Variants of a minibinder against a type-4 uracil-DNA glycosylase

The target was a type-4 uracil-DNA glycosylase from the PVC group: MLAPAKQKPAAAKPKPAAPAYRPAPPAPDPEPSQAPGDDIVVTGKTLEEIAKQISTCTGCGLHASRNKTVPGEGNGHHPDLMFIGEGPGADEDAQGRPFVGAAGQLLTKMIGAMGYTRDQIFIANIVKCRPPGNRVPLPDEMSACTPYLLKQIELIQPKIIIALGKTAVEGLLHKPVAITRFRGTWCKYEGIDLMPTFHPAYLLRSPGKKREAWDDLQSVLAKLGKTPPQKN

The starting design was an 86-residue minibinder: QSWIDEGAREETAIDVLTDPIFELTEEDAVEYVEELARELTLDEIDEFIAKLQRVQVFNRLEPGGGTENARAARAIAILRRGRAAR

A model of the two together, with the target as the first chain:
């Protein structure tokens, strides 16, 4: 619905427009840091066993700086929705639970607006350990850790995946994206419908983007044949 | 009330210009900010620096915030150099 920056107000001097996304120069990954044999072998056969394996994992360098692992939580039995984010922040690392800091509290409100509670859906991240300094996980950290998430998705079998932010999309789909343009476009992950949208941490600092995120969540409800709960 | 309206404010032209700093490659983001430093007025540069500083406050505890804050710091440095040269 909203066209990007094409409709500037006529009454004001135009501001410089952000340049259109240009393909990056070819920058092939110079060295795979995830050579064969470096991948985590998931031995757990249930969500509980996988969470236990995660809790002691040393399969990438993030284990050295984490306080607690964050395996994910929620309804593991074919929920309507599985939310997948980037990784733990400071509050998540301290508590061992996904999305419990300020961004997580916003996500909880968003889930409620869709008509769900956290225990009806599943929440997880690409990496299970907090990167030092809250940096974005490195590609080799994501590659090492994603076998846990992939097995979790296989066991949970959600009806729809909601990918929260650029890192989650890139970790699941293995392609670089401009999330501001890619959000709202239906994708597939292993036959499961996937909706990319903004990460709640971005929404905290860019509240003008909350309407677009809500549009994405309403598209998810529509695909499930649902409407948001009415407010009175 | 609606989570959508919490913290709501009018999106400015500066807000729109912020997104590429975090979406482009590091090299492209530097080139982009160098171009902005040449094109923006001095007042717009000051407003952009203030915006980036607010982003750094929001990002302190959140996942990925450290990477964004490093990018914001570099963008601020570029904007300050460009401002001083004019």
């Amino acid at each position: 619905m909203l066209a990007p920056a094409k409709q500037k107000p006529a009454a004001a001097k135009p501001k410089p427009a952000a340049p259109a996304y240009r393909p990056a120069p070819p920058a092939p990954d110079p060295e795979p840091s995830q050579a064969p044999g470096d991948d985590i072998v998931v031995t757990g056969k249930t969500l509980e066993e996988i969470a236990k394996q995660i809790s002691t994992c040393t399969g990438c360098g993030l284990h050295a700086s984490r306080n607690k692992t964050v395996p994910g939580e929620g309804n593991g039995h074919h929920p309507d929705l599985m939310f997948i984010g980037e990784g733990p922040g400071a509050d998540e690392d301290a508590q061992g639970r996904p999305f419990v800091g300020a961004a997580g509290q916003l996500l909880t409100k968003m889930i409620g607006a869709m008509g769900y509670t956290r225990d009806q859906i599943f929440i997880a991240n690409i990496v299970k350990c907090r990167p030092p300094g809250n940096r974005v996980p490195l590609p080799d950290e994501m590659s090492a850790c994603t076998p846990y998430l992939l097995k979790q998705i296989e066991l949970i079998q959600p009806k729809i995946i909601i990918a929260l932010g650029k890192t989650a999309v890139e970790g699941l789909l293995h392609k670089p994206v401009a999330i501001t343009r890619f959000r709202g476009t239906w994708c597939k992950y292993e036959g499961i419908d996937l909706m990319p949208t903004f990460h709640p941490a971005y929404l905290l600092r860019s509240p003008g983007k909350k309407r677009e995120a809500w549009d994405d969540l309403q598209s998810v409800l529509a695909k499930l044949g649902k409407t948001p709960p009415q407010k009175n | 009330q609606s989570w959508i309206d919490e913290g709501a404010r009018e999106e400015t032209a500066i807000d729109v210009l912020t997104d590429p700093i975090f979406e482009l490659t590091e090299e492209d983001a530097v080139e982009y900010v160098e171009e902005l430093a040449r094109e923006l007025t001095l007042d717009e540069i000051d407003e952009f620096i203030a915006k980036l500083q607010r982003v750094q406050v929001f990002n302190r505890l959140e996942p990925g915030g450290g990477t964004e804050n490093a990018r914001a710091a570099r963008a601020i440095a570029i904007l300050r150099r460009g401002r001083a040269a004019r």

All structures here were predicted, and every judgment of binding was computed from them rather than measured.

1. The first round put lysine in place of the binder's Gly66. Should this swap be adopted, the prediction ran, the target would be held far more weakly. Gly66, near the start of helix 4, had formed a backbone-to-backbone hydrogen bond with target Asn134, whereas the lysine variant could not be placed reliably on the target. Such a close approach of two backbones may leave little room for a side chain. The starting design remained the current lead.

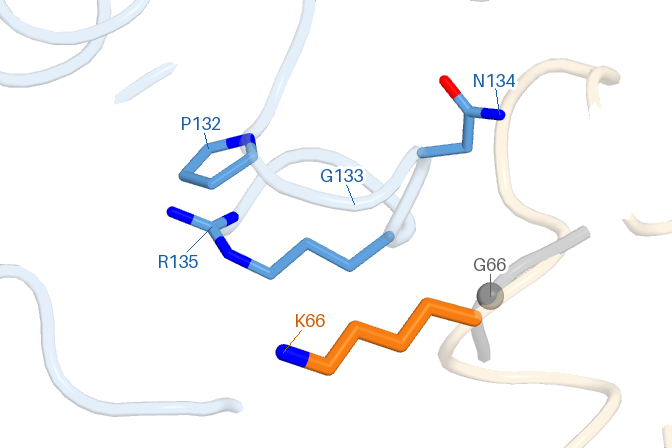
Lysine (orange) in place of binder Gly66 (gray), with target Gly133, Asn134 and Arg135 in blue. The close-ups each come from a single predicted structure, whose polar contacts are dashed; the text counts only contacts that most of the models share.

2. Glutamate in place of Thr67 in the binder was expected to lower affinity sharply. This helix 4 threonine had hydrogen-bonded to the backbone of target Val136 and rested against that residue. With glutamate, no dependable binding arrangement emerged. Threonine offers a hydroxyl and a methyl group close to its backbone, a combination that a longer, charged side chain probably could not replace. The swap was dropped.

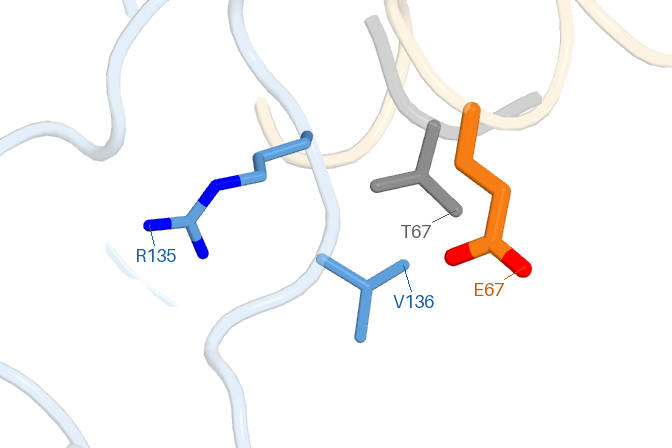
Glutamate in place of binder Thr67, beside target Arg135 and Val136.

3. The form of the binder with serine in place of Pro63 was predicted to grip the target far less tightly. Pro63 had lain against target Gly89 from the loop before helix 4, and the variant's position on the target was uncertain. Because proline restricts backbone motion, its removal may have cost the loop its shape as well as a contact. Proline stayed.

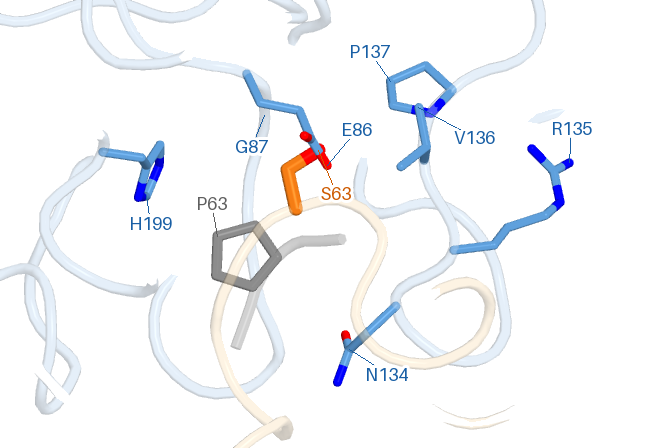
Serine in place of binder Pro63, laid onto the earlier design's pose, near target Glu86, Gly87, Asn134 and His199.

4. Alanine in place of the binder's Phe58 seemed to enhance predicted affinity. Both side chains touched target Arg205 from helix 3, but with alanine the binder shifted, bringing its Glu62 against target Leu204 and its Glu68 against target Arg205. The bulky ring may have kept these neighbours from settling in. This variant became the current lead.

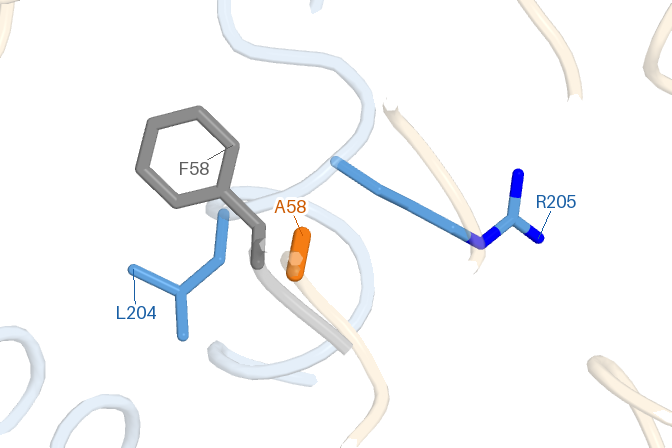
Alanine in place of binder Phe58, with target Leu204 and Arg205.

5. This round combined phenylalanine in place of binder Leu40 with lysine in place of binder Leu61. Were both adopted, the target would be held about equally tightly, according to the prediction. Loop position 40 had no lasting target contact with either side chain. Lys61 kept leucine's backbone hydrogen bond and packing with target Ala90 and added a salt bridge to target Asp91, while a shift brought binder Tyr32 against target Pro19. Exposed salt bridges often gain little over contact with water, although the effects of the two swaps could not be separated. Neither was kept.

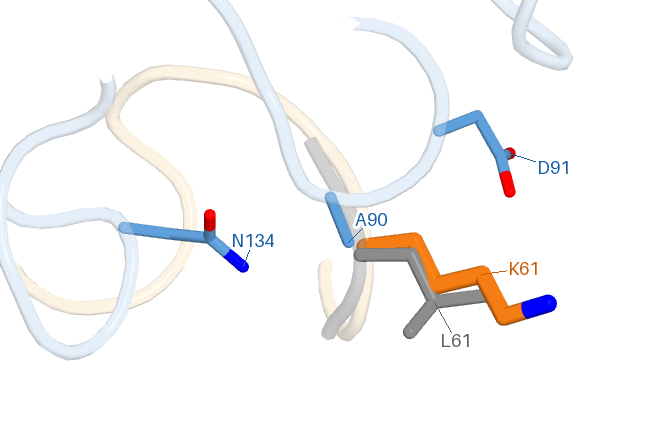
Lysine in place of binder Leu61, with target Ala90, Asp91 and Asn134.

6. Isoleucine in place of Ala13 in the binder was expected to lower affinity greatly. Ala13, in helix 1, had no consistent contact with the target, yet the variant yielded no trustworthy complex. The contacts did not explain this, though the larger, branched side chain may have disturbed the binder's own helix. Alanine was retained.

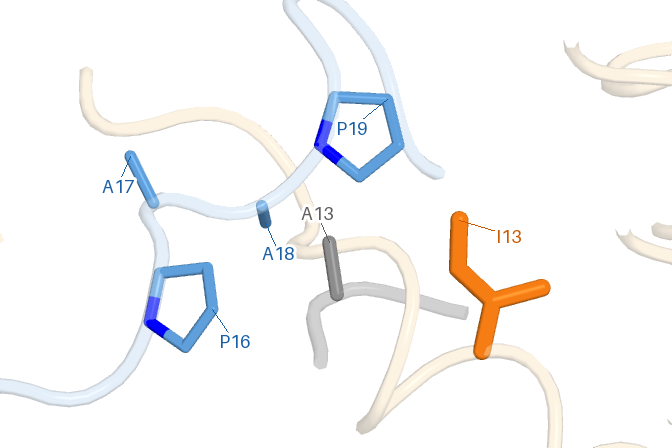
Isoleucine in place of binder Ala13, overlaid on the earlier design's pose, with target Pro16, Ala17, Ala18 and Pro19.

7. With phenylalanine in place of its Asp5, the binder was modelled as gripping the target much less tightly. Asp5 had made no steady target contact, and the variant could not be positioned with confidence. No lost contact of the aspartate accounted for this. Its loop neighbours Trp3, Ile4 and Glu6 did engage the target, so an added aromatic ring might have rearranged that segment. The current lead stood.

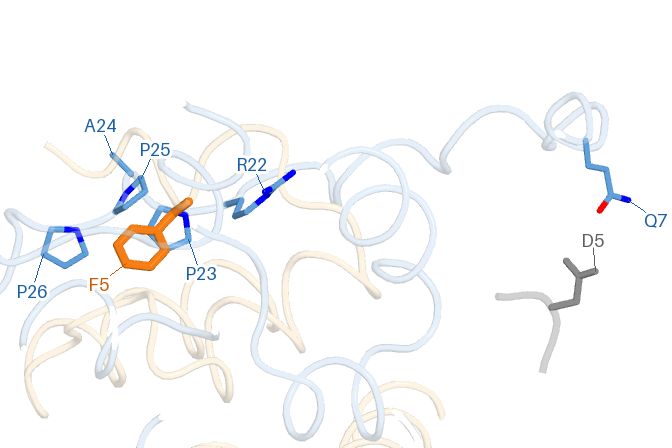
Phenylalanine in place of binder Asp5, laid onto the earlier design's pose, with target Gln7 and Arg22 through Pro26.

8. Arginine in place of Val16, together with isoleucine in place of Leu17, both in the binder's helix 1, seemed to enhance computed affinity. Neither old residue had a persistent target contact in the current lead. Arg16 only grazed target Lys15, and Ile17 found no regular partner. As the binder shifted, its Asp19 gained a salt bridge to target Arg205 and its Leu24 met target Tyr21, while its Glu68 stopped packing against Arg205. The benefit may therefore have been indirect, and it could not be assigned to either swap alone. Both were carried forward.

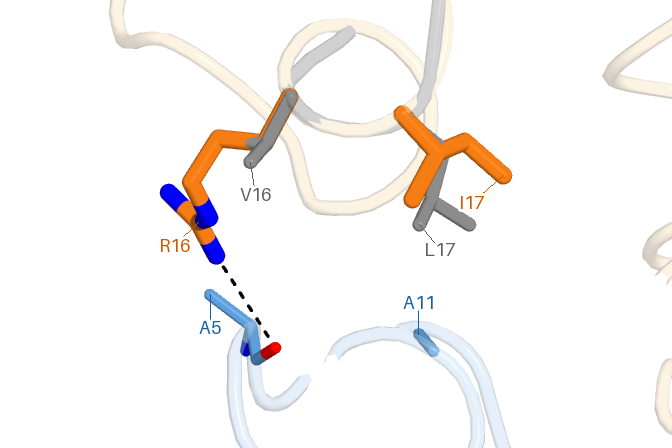
Arginine and isoleucine in place of binder Val16 and Leu17, with the old binder laid onto the new pose and target Ala5 and Ala11 drawn.

9. Should lysine be adopted in place of the binder's Glu62, the target was predicted to be held far more weakly. This loop glutamate had hydrogen-bonded to the backbone of target Ala102 and Ala103 and leaned on target Ala201 and Leu204. The lysine variant had no reliable placement. A carboxylate can accept hydrogen bonds from backbone amides, as often happens at the start of a helix, and a positively charged lysine presumably could not fill that role. Glutamate stayed.

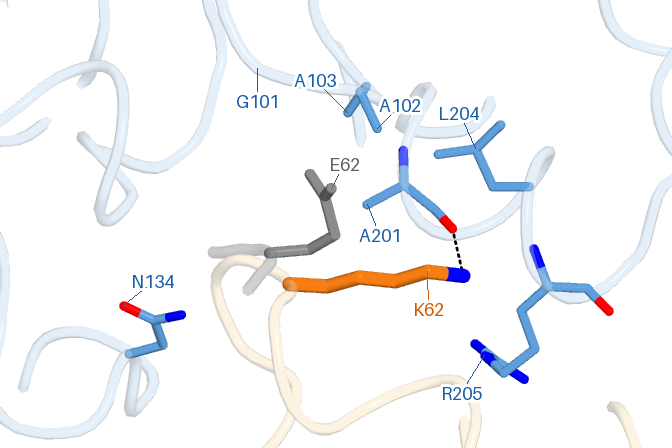
Lysine in place of binder Glu62, among target Ala102, Ala103, Ala201 and Leu204.

10. Glycine in place of Leu61 in the binder was expected to raise affinity. Glycine gave up the packing against target Ala90 but kept the backbone hydrogen bond to it. The binder moved, and its Glu68 again lay against target Arg205. Meanwhile, binder Leu24 left target Tyr21, binder Glu62 left target Ala201, and binder Arg60 lost its backbone hydrogen bond to target Asn134. These losses made the gain hard to explain from contacts alone, but glycine may have let the loop take a less strained shape. The variant became the current lead.

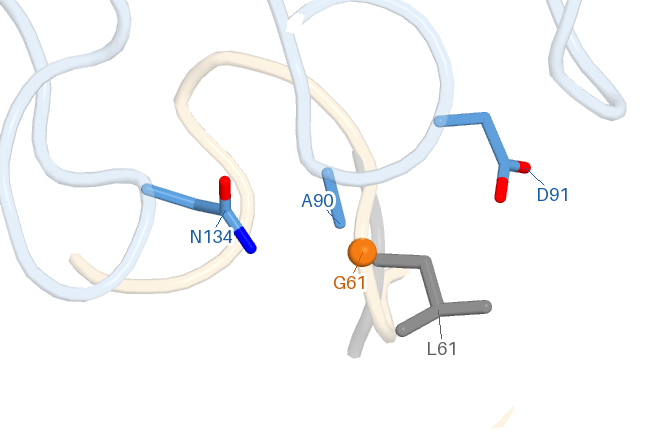
Glycine in place of binder Leu61, near target Ala90, Asp91 and Asn134.

11. The form with alanine in place of binder Asp19 was predicted to grip the target less tightly. From helix 1, the aspartate had packed against target Tyr202, hydrogen-bonded to it and formed a salt bridge with target Arg205. Alanine maintained none of these contacts, and the binder shifted. Losing the carboxylate was the likely cost, and the swap was set aside.

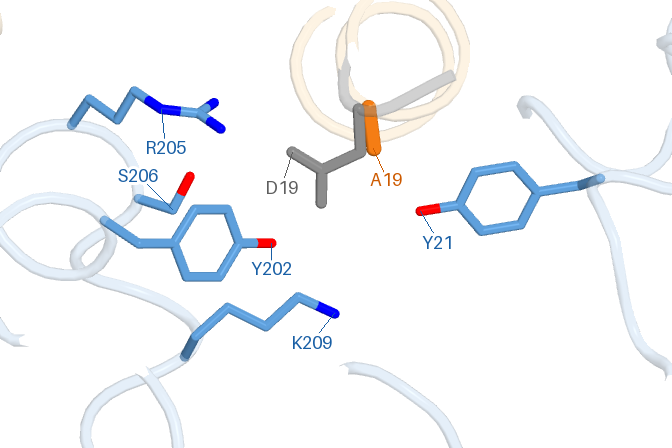
Alanine in place of binder Asp19, with target Tyr202, Arg205 and Lys209.

12. Phenylalanine in place of the same Asp19 seemed to diminish modelled affinity. In a shifted pose, the ring did rest against target Tyr202, but the hydrogen bond and the salt bridge to target Arg205 were gone. Taken with the alanine result, this suggested that the position needed polar interactions that bulk could not supply. Aspartate was kept.

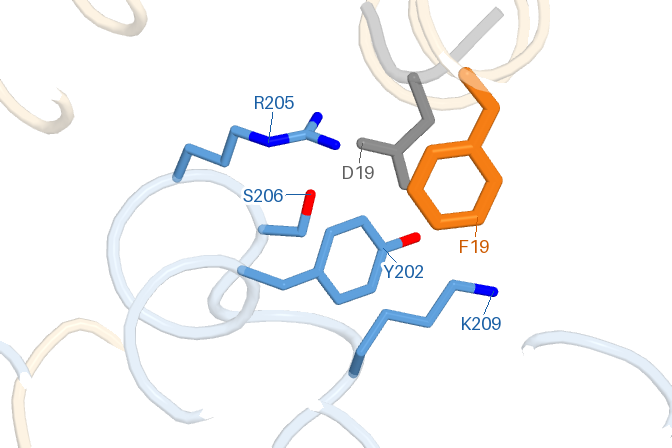
Phenylalanine in place of binder Asp19, with target Tyr202, Arg205, Ser206 and Lys209.

13. Were arginine adopted in place of the binder's Glu35, the target would be expected to be held about as tightly as before. Neither residue made a sustained target contact from this site in helix 2, which probably explained why even a charge reversal mattered little. The current lead was unchanged.

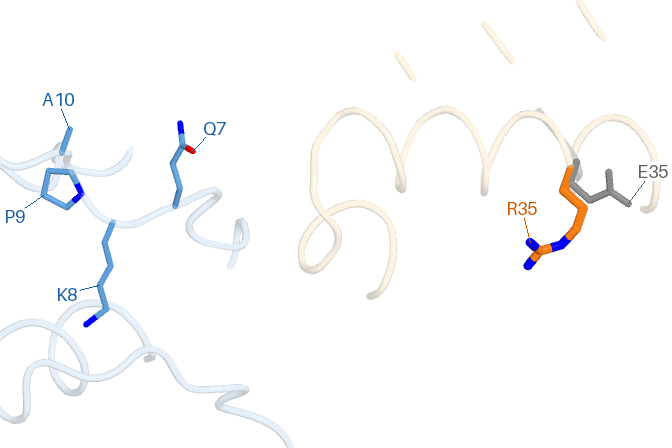
Arginine in place of binder Glu35, with target Gln7, Lys8, Pro9 and Ala10.

14. Aspartate in place of Glu68 in the binder was expected to lower affinity. The shorter side chain on helix 4 preserved the salt bridge to target Arg205 but no longer packed against it. A shift brought binder Pro63 onto target Pro88 and Gly89 without making up the difference. Glutamate's extra methylene apparently mattered in addition to its charge, and the swap was dropped.

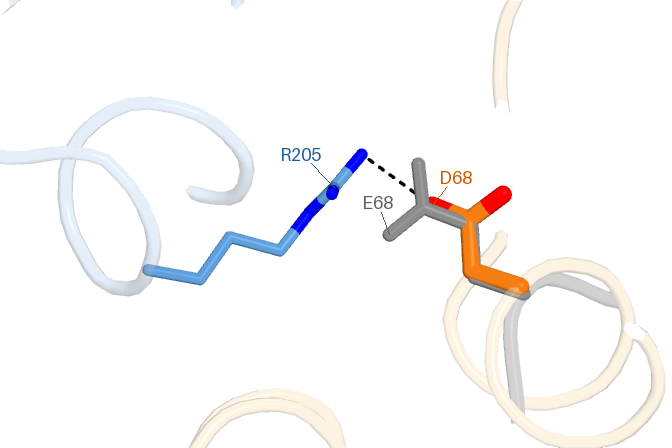
Aspartate in place of binder Glu68, beside target Arg205.

15. The binder carrying isoleucine in place of Glu62 gripped the target less tightly in the prediction. Isoleucine touched target Ala201 but lost the hydrogen bonds to the backbone of target Ala102 and Ala103, along with the packing against Ala103 and Leu204. As the pose changed, binder Pro63 met target Gly89, while binder Asp19 parted from target Tyr202 and binder Ala58 from target Arg205. Like the lysine swap, this pointed to a need for a hydrogen-bond acceptor here. Glu62 remained.

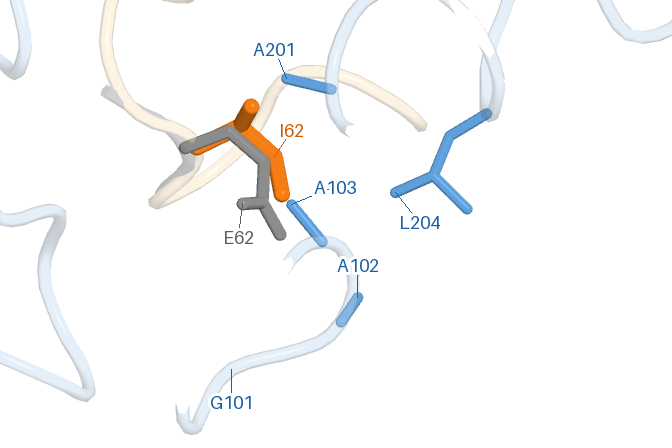
Isoleucine in place of binder Glu62, among target Ala102, Ala103, Ala201 and Leu204.

16. Tyrosine in place of the binder's Val55 seemed to diminish predicted affinity severely. On helix 3, tyrosine kept valine's packing against target Arg205 and added a hydrogen bond to that residue's backbone. The binder moved, however, and although its Pro63 reached target Gly87 and Gly89, its Asp19 lost hold of target Tyr202 and its Ala58 left Arg205. The large ring may have gained its own bond by displacing its neighbours. Valine was retained.

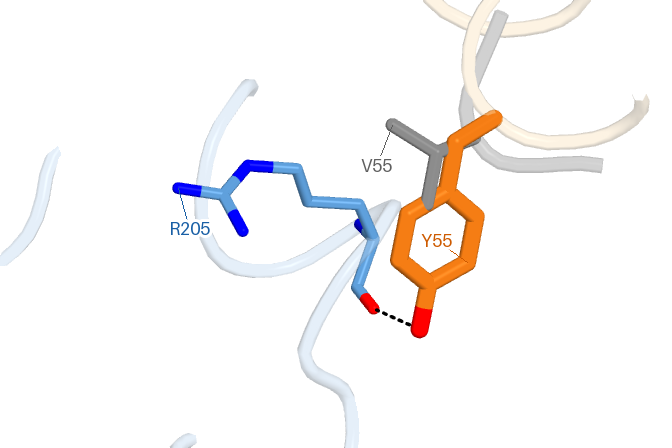
Tyrosine in place of binder Val55, next to target Arg205.

17. Should alanine be adopted in place of the binder's Gly66, the computed outcome was a far weaker hold on the target. The backbone hydrogen bond to target Asn134 survived, and the new methyl group touched target Arg135. In the shifted complex, binder Glu23 packed against and hydrogen-bonded to target Thr180, and binder Pro63 met target Gly89, but binder Asp19 lost its salt bridge to target Arg205. Together with the first round, this suggested that even a small side chain here upset the fit. Glycine stayed.

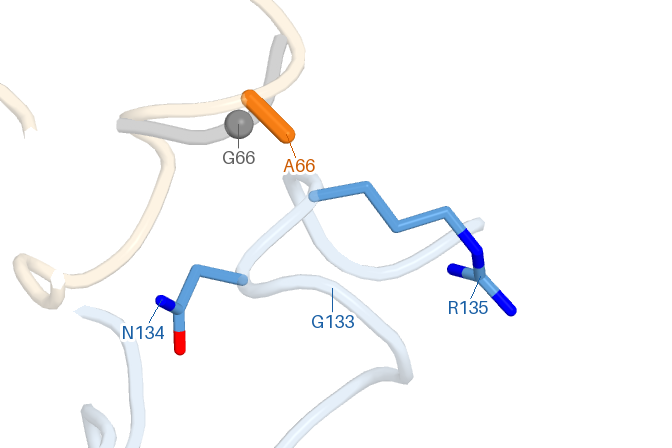
Alanine in place of binder Gly66, with target Gly133, Asn134 and Arg135.

18. Alanine in place of Ile4 in the binder was expected to leave affinity roughly intact. This loop isoleucine had lain against target Arg211 and Trp214, whereas alanine contacted target Lys210 and Trp214. With the accompanying shift, binder Trp3 gained contact with target Ala213 but lost its backbone hydrogen bond to Lys210, and binder Glu6 lost its salt bridge to target Lys109. The segment appeared able to trade contacts at little cost. The swap was not carried forward.

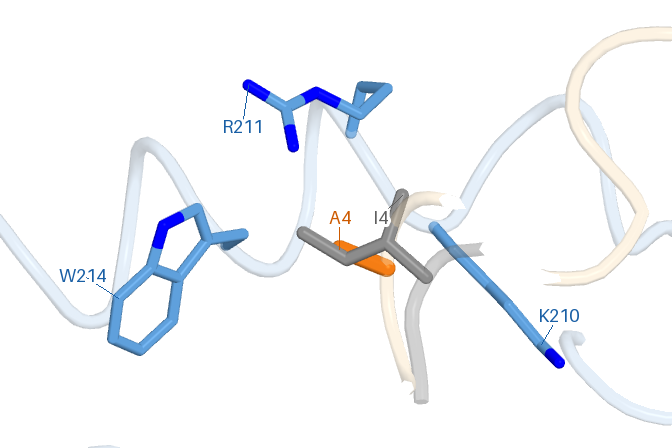
Alanine in place of binder Ile4, with target Lys210, Arg211 and Trp214.

The best design overall was the lead from round 10, which carried arginine in place of Val16, isoleucine in place of Leu17, alanine in place of Phe58 and glycine in place of Leu61. It was predicted to bind far better than the starting design, and its interface was modelled with confidence.

Its sequence was: QSWIDEGAREETAIDRITDPIFELTEEDAVEYVEELARELTLDEIDEFIAKLQRVQVANRGEPGGGTENARAARAIAILRRGRAAR

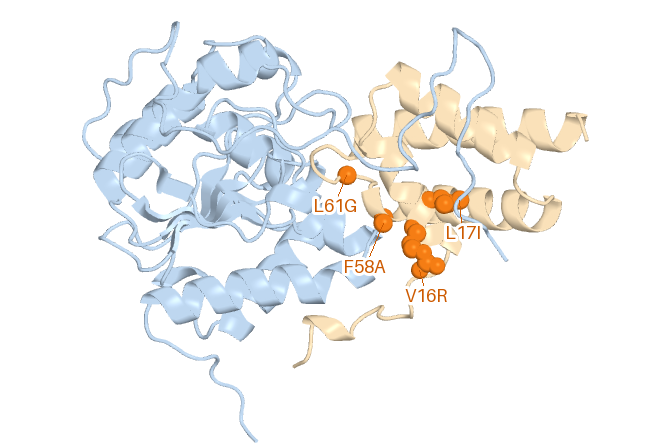
The whole final complex, with the target in pale blue, the binder in pale orange and the side chains that differ from the start as orange spheres.

For this target, the predictions favored a close backbone fit along binder residues 61 to 67. Gly61 bonded to target Ala90, and Gly64, Gly65 and Gly66 to target Asn134. Within that stretch, the preferred side chains were a glutamate at 62 for the backbone of target Ala102 and Ala103, a proline at 63, perhaps for loop shape, and a threonine at 67 for target Val136.

Around target Arg205, they favored acidic partners and small nonpolar neighbours on the binder: aspartate at 19, which also held target Tyr202, glutamate at 68, valine at 55 and alanine at 58. Binder Phe22 also lay against Arg205, and binder Trp3 against target Leu106, Met110 and Trp214, though neither binder residue was varied. Binder positions 4 and 35 tolerated the swaps tried.

The predictions argued against giving binder position 66 a side chain, removing the carboxylate at 19 or 62, shortening Glu68, replacing Pro63 or Thr67, and placing aromatic rings at 55 or 58. They also disfavored the larger hydrophobic residues tried at binder positions 5 and 13, even though the original residues there had no steady contact with the target.